Questions on a designed minibinder for a bacterial usher protein

The target is the fimbria/pilus outer membrane usher protein from Escherichia coli, possibly a single domain of it.

Target sequence: INDTFAIAKMDNYIAGVRITSQAGPVWTDFRGNAVIPSIQPWRTSGVEIDTASLPKNVDIGNGTEMIKQGRGAVGKVGFSAITQRRALLNITLSDGKKLPRGVAIEDSEGNYLTTSVDDGVVFLNNIKPDMVLDIKDEQQSCRIHLTFPEDAPKDVFYETATGECQ

Starting minibinder: GEEFERELREMEREMREFEREMEEFYRSGRFRRFVRNGEELSEEELRLFFLFNQLQRMFHDFKKGGVGYRFALFFVRRFRRLLRRLQ

A model of the two together, with the target as the first chain:
């Protein structure tokens, strides 16, 4: 580590992420930190996430940040990241028909969650092990109960579930 | 305030544009084959749909004053980047 170095931090304790700069690659530790061993003082240096190294359940905002530091300073750069537990749902109505397109789906508190796509297909972020979904459309008013494993699968892009709106 | 009203108008415009772009994608033959025939979407295409769901949730929260403009832009920028690669 030289007199002018940087610390890169991934939000949400995301480890094993490859971060590149002029000093070569480094990887985040269990706290999401990586030490970039040298940066050029008084020059703008690019720091970039290798997106191929991200877990499949992680989305990032900006994959490149710039650092400019004086000699002897410690640079800091942060990358916004979100861990997502995603589900692809296939929803049927009580009469056996598929949920139509464009139906708003809410949680039990009335917060908007998602809108149905077509033929009963629904994309949902931030799922929980036990979920209750409400539909309060003029043509249908019903409730969907979904269960997912208590522990989210590691490095999985999405899970699937079927449900009936009753 | 005047600044929030300007930010709201900009975000409404962005969301309408995204909705039109997503409608074009829904009409594409690839999405129809996924829905009707079970053909798999690519990981990038799936990310687009999940990201659009996040934009919809963020927009509803933004209208209620629950999230700030800078946080909302985080998802808008990522969505536009991905959509450009798929078109």
């Amino acid at each position: 580590i030289n007199d002018t170095f940087a610390i890169a931090k991934m939000d949400n304790y995301i480890a094993g992420v490859r971060i590149t700069s002029q000093a070569g690659p480094v990887w985040t530790d269990f706290r999401g930190n990586a030490v970039i061993p040298s940066i050029q003082p008084w020059r703008t240096s690019g720091v970039e996430i290798d997106t191929a190294s991200l877990p499949k359940n992680v989305d990032i905002g900006n994959g490149t940040e710039m650092i400019k530091q004086g000699r002897g300073a410690v640079g800091k750069v942060g990358f916004s990241a979100i861990t997502q537990r995603r589900a692809l749902l296939n929803i049927t109505l009580s009469d056996g028909k598929k949920l139509p397109r464009g139906v708003a789906i809410e949680d039990s508190e009335g917060n908007y969650l998602t809108t149905s796509v077509d033929d009963g297909v629904v994309f949902l972020n931030n799922i929980k092990p036990d979920m209750v979904l409400d539909i309060k459309d003029e043509q249908q008013s019903c409730r969907i109960h979904l269960t997912f494993p208590e522990d989210a699968p590691k490095d999985v892009f999405y899970e699937t579930a079927t449900g009936e709106c009753q | 305030g005047e600044e929030f009203e300007r930010e709201l108008r900009e975000m409404e415009r962005e969301m309408r544009e995204f909705e039109r772009e997503m409608e074009e994608f829904y009409r594409s033959g690839r999405f129809r084959r996924f829905v009707r025939n079970g053909e798999e979407l690519s990981e990038e295409e799936l990310r687009l749909f999940f990201l659009f769901n996040q934009l919809q949730r963020m927009f509803h929260d933004f209208k209620k004053g629950g999230v700030g403009y800078r946080f909302a832009l985080f998802f808008v920028r990522r969505f536009r980047r991905l959509l450009r690669r798929l078109q």

The structures described here are computed models, and every effect on binding is likewise a calculation, not a laboratory measurement.

Take the starting design as the first baseline. Its Gln56, on helix 3, lies against the target's Tyr112. What does the mutation p.Gln56Lys do? It is predicted to weaken binding, so the baseline stays as it is. Gln56 both hydrogen-bonds to Tyr112 and rests against it; Lys56 keeps only the second contact. Nearby, the binder's Asn53 also loses a hydrogen bond to the backbone of the target's Asn125. One possible reason is that lysine's compact charged tip suits an aromatic ring less well than glutamine's flat amide.

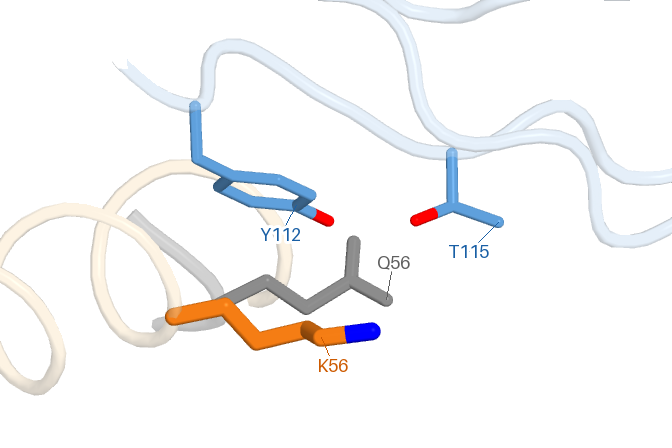
Close-up of p.Gln56Lys, with the old side chain in gray, the new one in orange, and the target's Tyr112 and Thr115 in blue. Here and below, any dashes link polar atoms that lie close in one sampled model; only those that persist from model to model count as bonds in the text.

Consider a double variant: p.Glu23Asn on helix 1 and p.Phe49Arg on helix 3. How does the pair fare? It is predicted to be strongly deleterious, and neither mutation is kept. In the baseline, Glu23 forms a salt bridge with the target's Arg101, while Phe49 sits against the target's Phe123. The model of the variant is too uncertain for its new contacts to be read. Losing a charge pair and an aromatic contact together could plausibly account for the drop, but nothing here separates the two mutations.

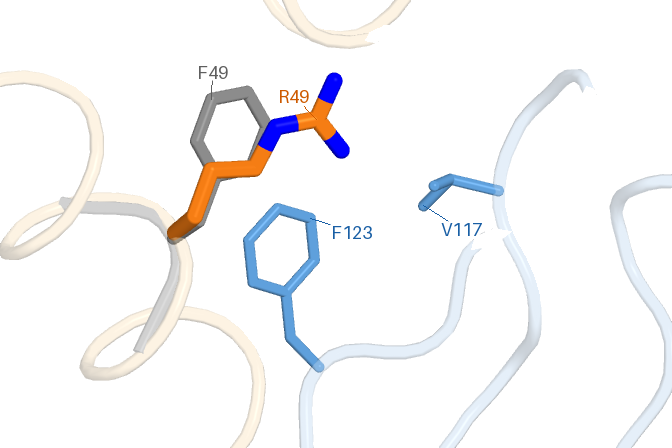
Close-up of p.Phe49Arg, with the target's Val117 and Phe123.

Arg47, on helix 3, pairs with the target's Asp59, touches Phe157 and lies near the like-charged Arg86. What follows from p.Arg47Asn? Binding is predicted to weaken, and Arg47 remains in the baseline. Asn47 still touches Phe157, but the salt bridge to Asp59 is gone. The likely cause is the loss of positive charge beside an acidic residue; moving away from Arg86 evidently does not make up for it.

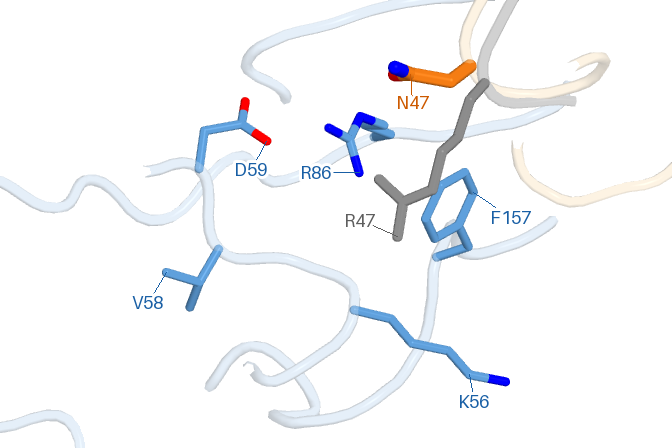
Close-up of p.Arg47Asn, with the target's Lys56, Val58, Asp59, Arg86 and Phe157.

Phe50 is in the middle of helix 3, against the target's Arg86, Ala87, Phe123, Leu124, Phe157 and Tyr158. Can a smaller hydrophobic residue replace it, as in p.Phe50Ile? The variant is predicted to be deleterious and is set aside. Ile50 reaches only Arg86, Phe123 and Phe157, and the hydrogen bond from residue 50's own backbone to Asn125 disappears. The whole binder also shifts, gaining a salt bridge between its Arg36 and the target's Asp118. Isoleucine is smaller and not aromatic, which probably leaves this greasy site less well filled.

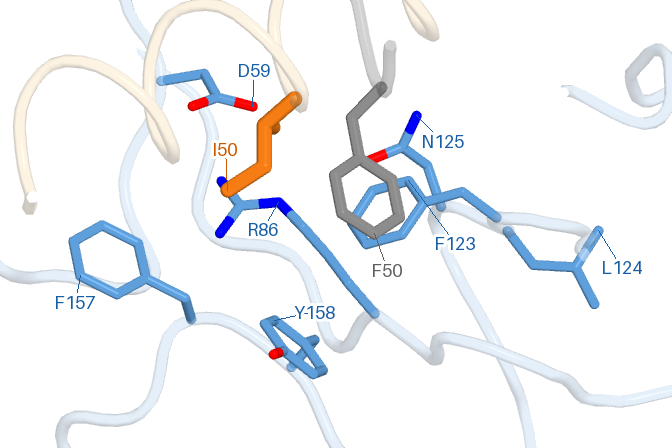
Close-up of p.Phe50Ile, with the target's Asp59, Arg86, Phe123, Leu124, Asn125, Phe157 and Tyr158.

Arg78, on helix 4, makes only marginal contact with the target's Asp59 and Ile60. What happens when its charge is reversed by p.Arg78Glu? This mutation is predicted to strengthen binding, and Glu78 joins the baseline. The new side chain rests against the target's Gly61. Elsewhere, the binder's Leu46 loses its contact with Phe123, and its Arg27 comes near the like-charged Arg101. These changes do not explain the gain: an acidic residue would not be expected to favor the neighborhood of Asp59.

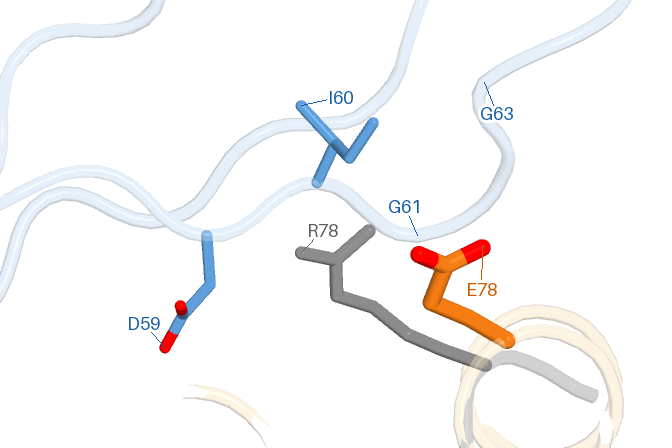
Close-up of p.Arg78Glu, with the target's Asp59, Ile60, Gly61 and Gly63.

Glu43, on helix 3, forms a salt bridge with the target's Lys56 and also touches Phe157. Would a purely hydrophobic side chain do, as in p.Glu43Leu? Binding is predicted to weaken sharply, so Glu43 stays. Leu43 keeps the contact with Phe157 but cannot pair with Lys56. The lost charge pair is the probable reason, since the greasy contact survives and the variant still does badly.

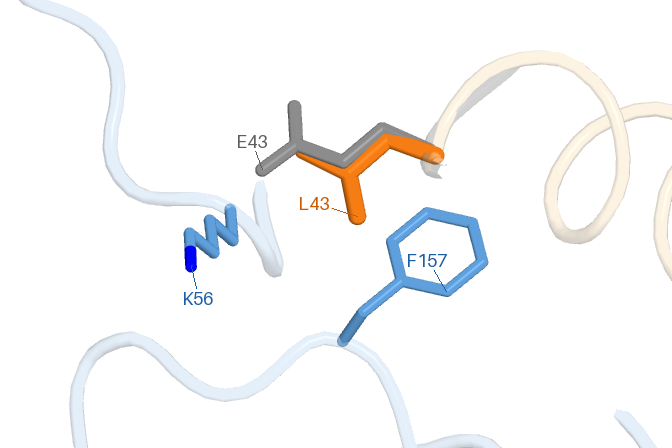
Close-up of p.Glu43Leu, with the target's Lys56 and Phe157.

Now change two helices at once: p.Val35Ile on helix 2 and p.Phe74Ser on helix 4. What is the combined effect? The pair is predicted to be beneficial, and both mutations enter the baseline. Val35 touches the target's Asp119, whereas Ile35 touches Val121. Phe74 lies against Gly61; Ser74 instead has a hydrogen bond between its backbone and that of Asn62. There is a cost, as Arg47 loses its salt bridge with Asp59, though it gains hydrogen bonds to the backbones of Leu54 and Pro55. A hydrophobic partner for Val121 may help, but the credit cannot be divided between the two mutations.

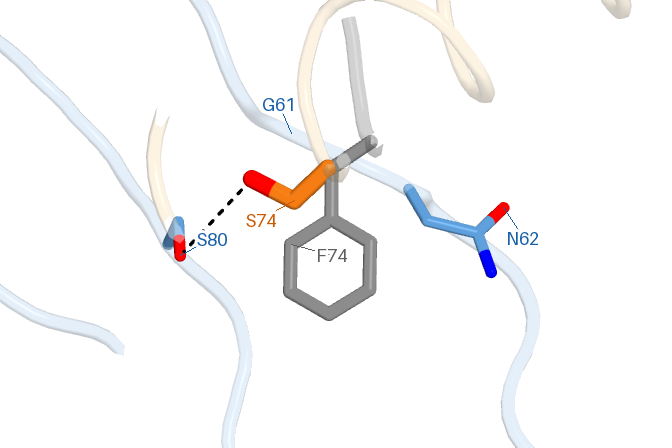
Close-up of p.Phe74Ser, with the target's Gly61, Asn62 and Ser80.

Near the end of helix 3, Arg57 rests on the target's Tyr112 and Leu113 and hydrogen-bonds to the backbone of Asn125. Is a shorter, uncharged side chain enough, as in p.Arg57Gln? It is predicted to be deleterious, and the baseline keeps Arg57. Gln57 only skims Tyr112, Leu113, Asn125 and Asn126, and the hydrogen bond is lost. Reduced reach is a reasonable explanation. A new salt bridge between the binder's Arg36 and Asp118 does not offset the loss.

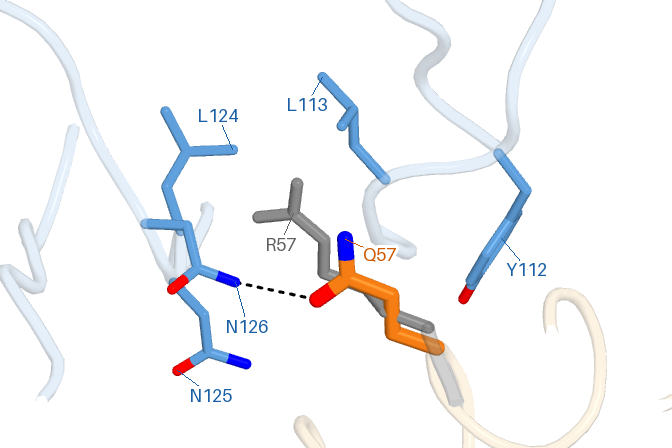
Close-up of p.Arg57Gln, with the target's Tyr112, Leu113, Leu124, Asn125 and Asn126.

Return to Arg47, which in the current baseline hydrogen-bonds to the backbones of the target's Leu54, Pro55 and Val58 and touches Leu54 and Phe157. What if its charge is inverted by p.Arg47Glu? The variant is predicted to weaken binding greatly, and it is not adopted. Of those contacts, Glu47 retains only the one with Phe157. A negative charge near Asp59 is probably unfavorable, which fits the milder loss seen with neutral asparagine.

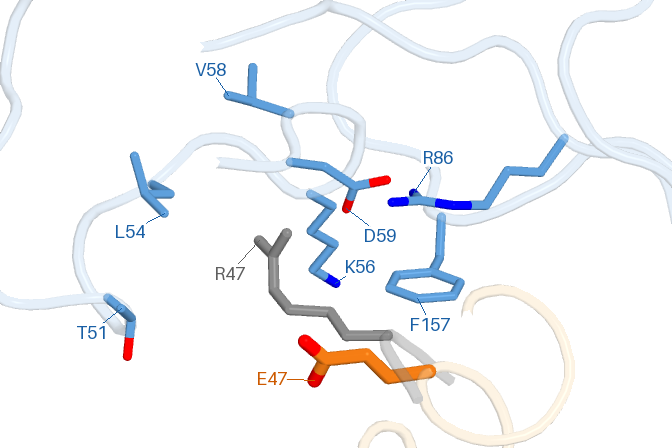
Close-up of p.Arg47Glu, with the target's Thr51, Leu54, Lys56, Val58, Asp59, Arg86 and Phe157.

Position 56 still holds glutamine, bonded to and resting on the target's Tyr112. How does p.Gln56Asp compare? A large loss of binding is predicted, and Gln56 remains. Asp56 still touches Tyr112 but without the hydrogen bond, and the binder's Asn53 and Arg57 both lose their hydrogen bonds to the backbone of Asn125. Aspartate is short and negatively charged, probably a poor match for an aromatic ring.

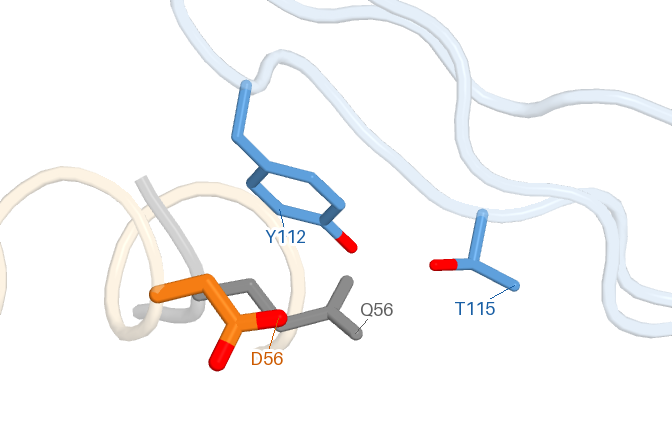
Close-up of p.Gln56Asp, with the target's Tyr112 and Thr115.

Ser74, on helix 4, shares a backbone-to-backbone hydrogen bond with the target's Asn62. Does a long, charged side chain improve matters, as in p.Ser74Lys? The mutation is predicted to be neutral, and the baseline keeps serine. Lys74 preserves the backbone bond and adds a hydrogen bond to Ser80. Meanwhile, the binder's Phe71 loses contact with Ser80, and its Phe75 loses contact with Asp59. Gains and losses may simply cancel.

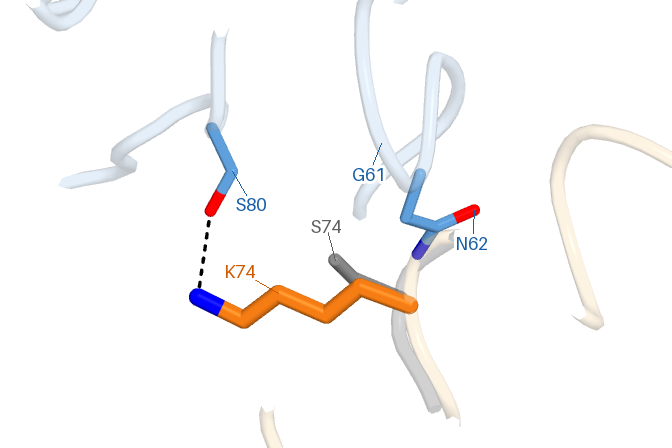
Close-up of p.Ser74Lys, with the target's Gly61, Asn62 and Ser80.

Glu78 now rests on the target's Ile60 and Gly61 and hydrogen-bonds to the backbone of Gly63. Does a shorter acid serve as well, as in p.Glu78Asp? Little change in binding is predicted, and Glu78 is retained. Asp78 keeps Gly61, loses Ile60, and bonds to the backbone of Asn62 instead. Keeping the same charge and a similar polar contact may be why the exchange is tolerated.

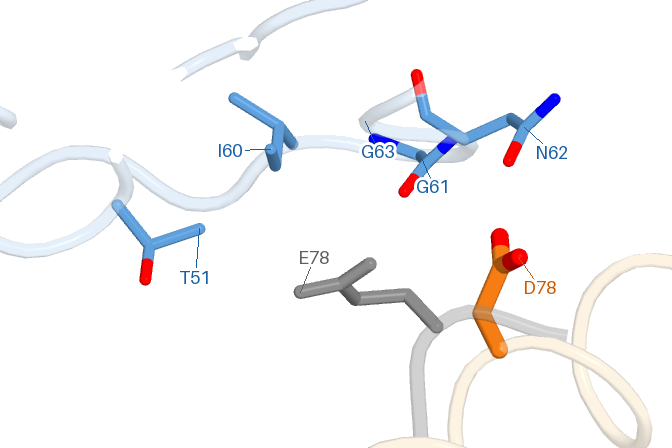
Close-up of p.Glu78Asp, with the target's Thr51, Ile60, Gly61, Asn62 and Gly63.

Once more at position 56, beside the target's Tyr112: what does p.Gln56Arg do? It is predicted to strengthen binding, and Arg56 becomes part of the baseline. Like lysine and aspartate, arginine gives up the hydrogen bond to Tyr112 while still resting on it, so that bond cannot be decisive. Arginine's flat, positively charged group may suit the ring better than either. The binder's Arg47 also regains its salt bridge with Asp59, and Arg36 pairs with Asp119.

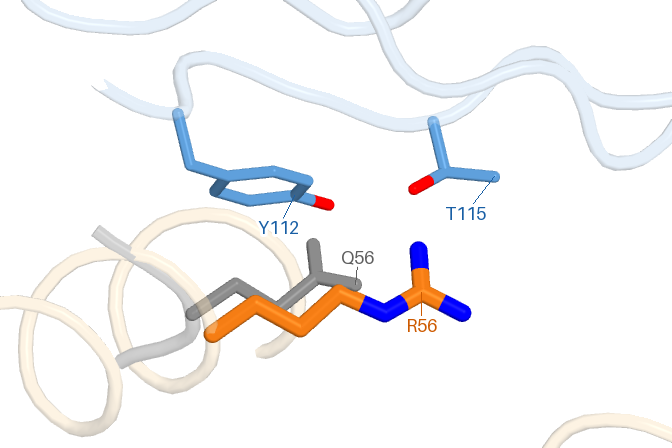
Close-up of p.Gln56Arg, with the target's Tyr112 and Thr115.

Gln54, on helix 3, touches the target's Ile82 and hydrogen-bonds to Asn126. Can a small polar residue stand in, as in p.Gln54Ser? The variant is predicted to be deleterious, and Gln54 stays. Ser54 hydrogen-bonds to Asp59, Gln84 and Asn125, yet loses both original contacts. More hydrogen bonds do not mean a better prediction here; serine's smaller size, which costs it Ile82, may matter more.

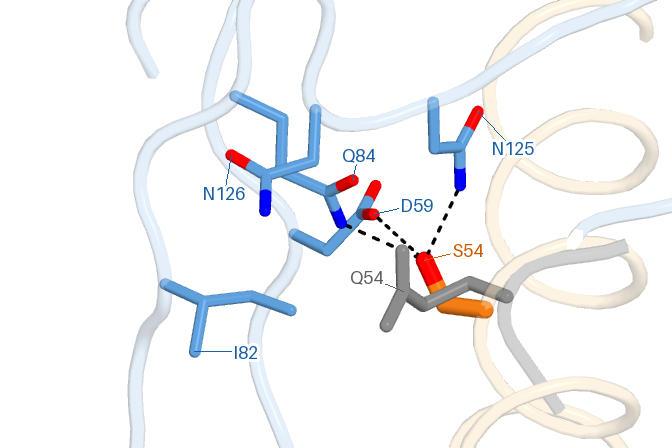
Close-up of p.Gln54Ser, with the target's Asp59, Ile82, Gln84, Asn125 and Asn126.

Two of the binder's large aromatic contacts change together in p.Phe50Trp on helix 3 and p.Phe75Met on helix 4. What is the result? Binding is predicted to fall steeply, and both phenylalanines are kept. In the baseline, Phe50 fills the site around Phe123, Phe157 and Tyr158, while Phe75 covers the target from Asp59 to Gly61 and from Ser80 to Ile82. The variant's placement is too uncertain to show what replaces these contacts. Tryptophan may be too bulky for its site, but the pair leaves each mutation's share unknown.

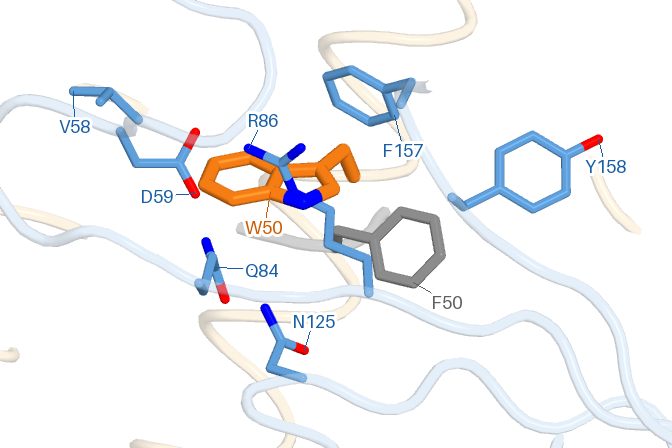
Close-up of p.Phe50Trp, the variant laid onto the earlier design's pose, with the target's Val58, Asp59, Gln84, Arg86, Asn125, Phe157 and Tyr158.

What if p.Gln54Ser and p.Glu78Asp are combined? The double variant is predicted to be severely deleterious, and the baseline is unchanged. Ser54 again loses Ile82 and bonds only to Asn125. Asp78 swaps Ile60 and Gly61 for Asn62 and a hydrogen bond to the backbone of Gly63. The binder's Asn53 and Arg57 also lose hydrogen bonds to the backbones of Leu113 and Asn125. Shortening two side chains at once may loosen the fit more than either does alone, although p.Glu78Asp was earlier judged with glutamine at position 56.

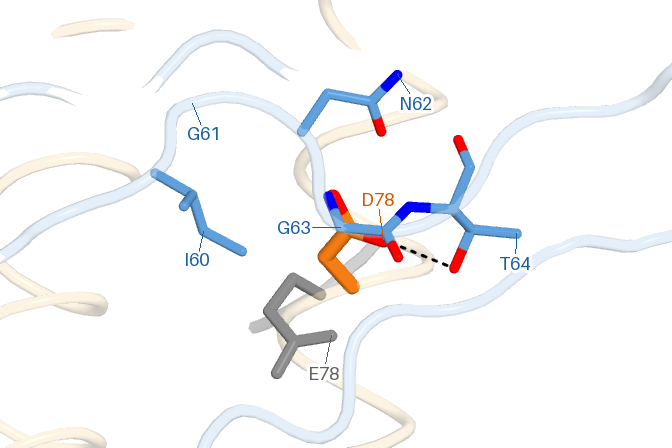
Close-up of p.Glu78Asp, with the target's Ile60, Gly61, Asn62, Gly63 and Thr64.

The best design overall is therefore the baseline carrying p.Arg78Glu, p.Val35Ile, p.Phe74Ser and p.Gln56Arg, and it is predicted to bind far more strongly than the starting design.

Final sequence: GEEFERELREMEREMREFEREMEEFYRSGRFRRFIRNGEELSEEELRLFFLFNQLRRMFHDFKKGGVGYRFALSFVREFRRLLRRLQ

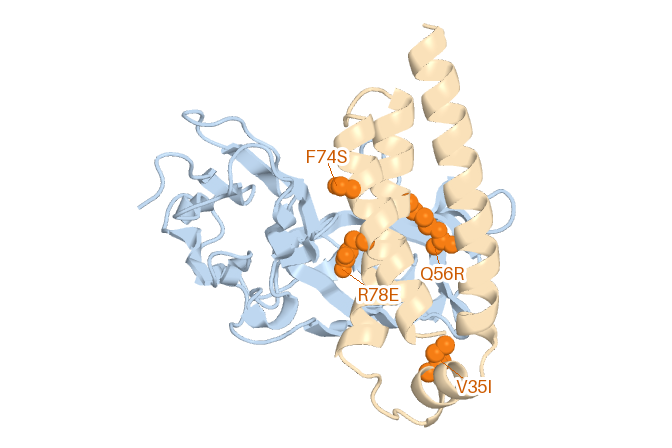
The whole final complex, with the target in pale blue, the binder in pale orange, and the side chains that differ from the start as orange spheres.

What does this target want from a binder? The predictions favor a helix 3 that combines greasy and charged contacts. Position 50 needs a large hydrophobic side chain, with phenylalanine favored over isoleucine; tryptophan is doubtful, having been tried only alongside another mutation. Position 43 needs a negative charge for the target's Lys56, and position 47 a positive one near Asp59. Arginine is favored at 57 for its reach and at 56 beside Tyr112, where lysine and aspartate both do worse than glutamine. At 54, glutamine is preferred to serine.

On helix 4, glutamate is favored over arginine at 78, with aspartate tolerated alone but not alongside Ser54. Serine and lysine appear equivalent at 74. The gain from isoleucine at 35 is shared with Ser74, so it remains a suggestion. Keeping Glu23, Phe49 and Phe75 is prudent, though each was changed only as part of a pair. Above all, the predictions advise against removing or reversing the charges at 43 and 47, and against trimming side chains that reach the target merely because a smaller one can still form hydrogen bonds.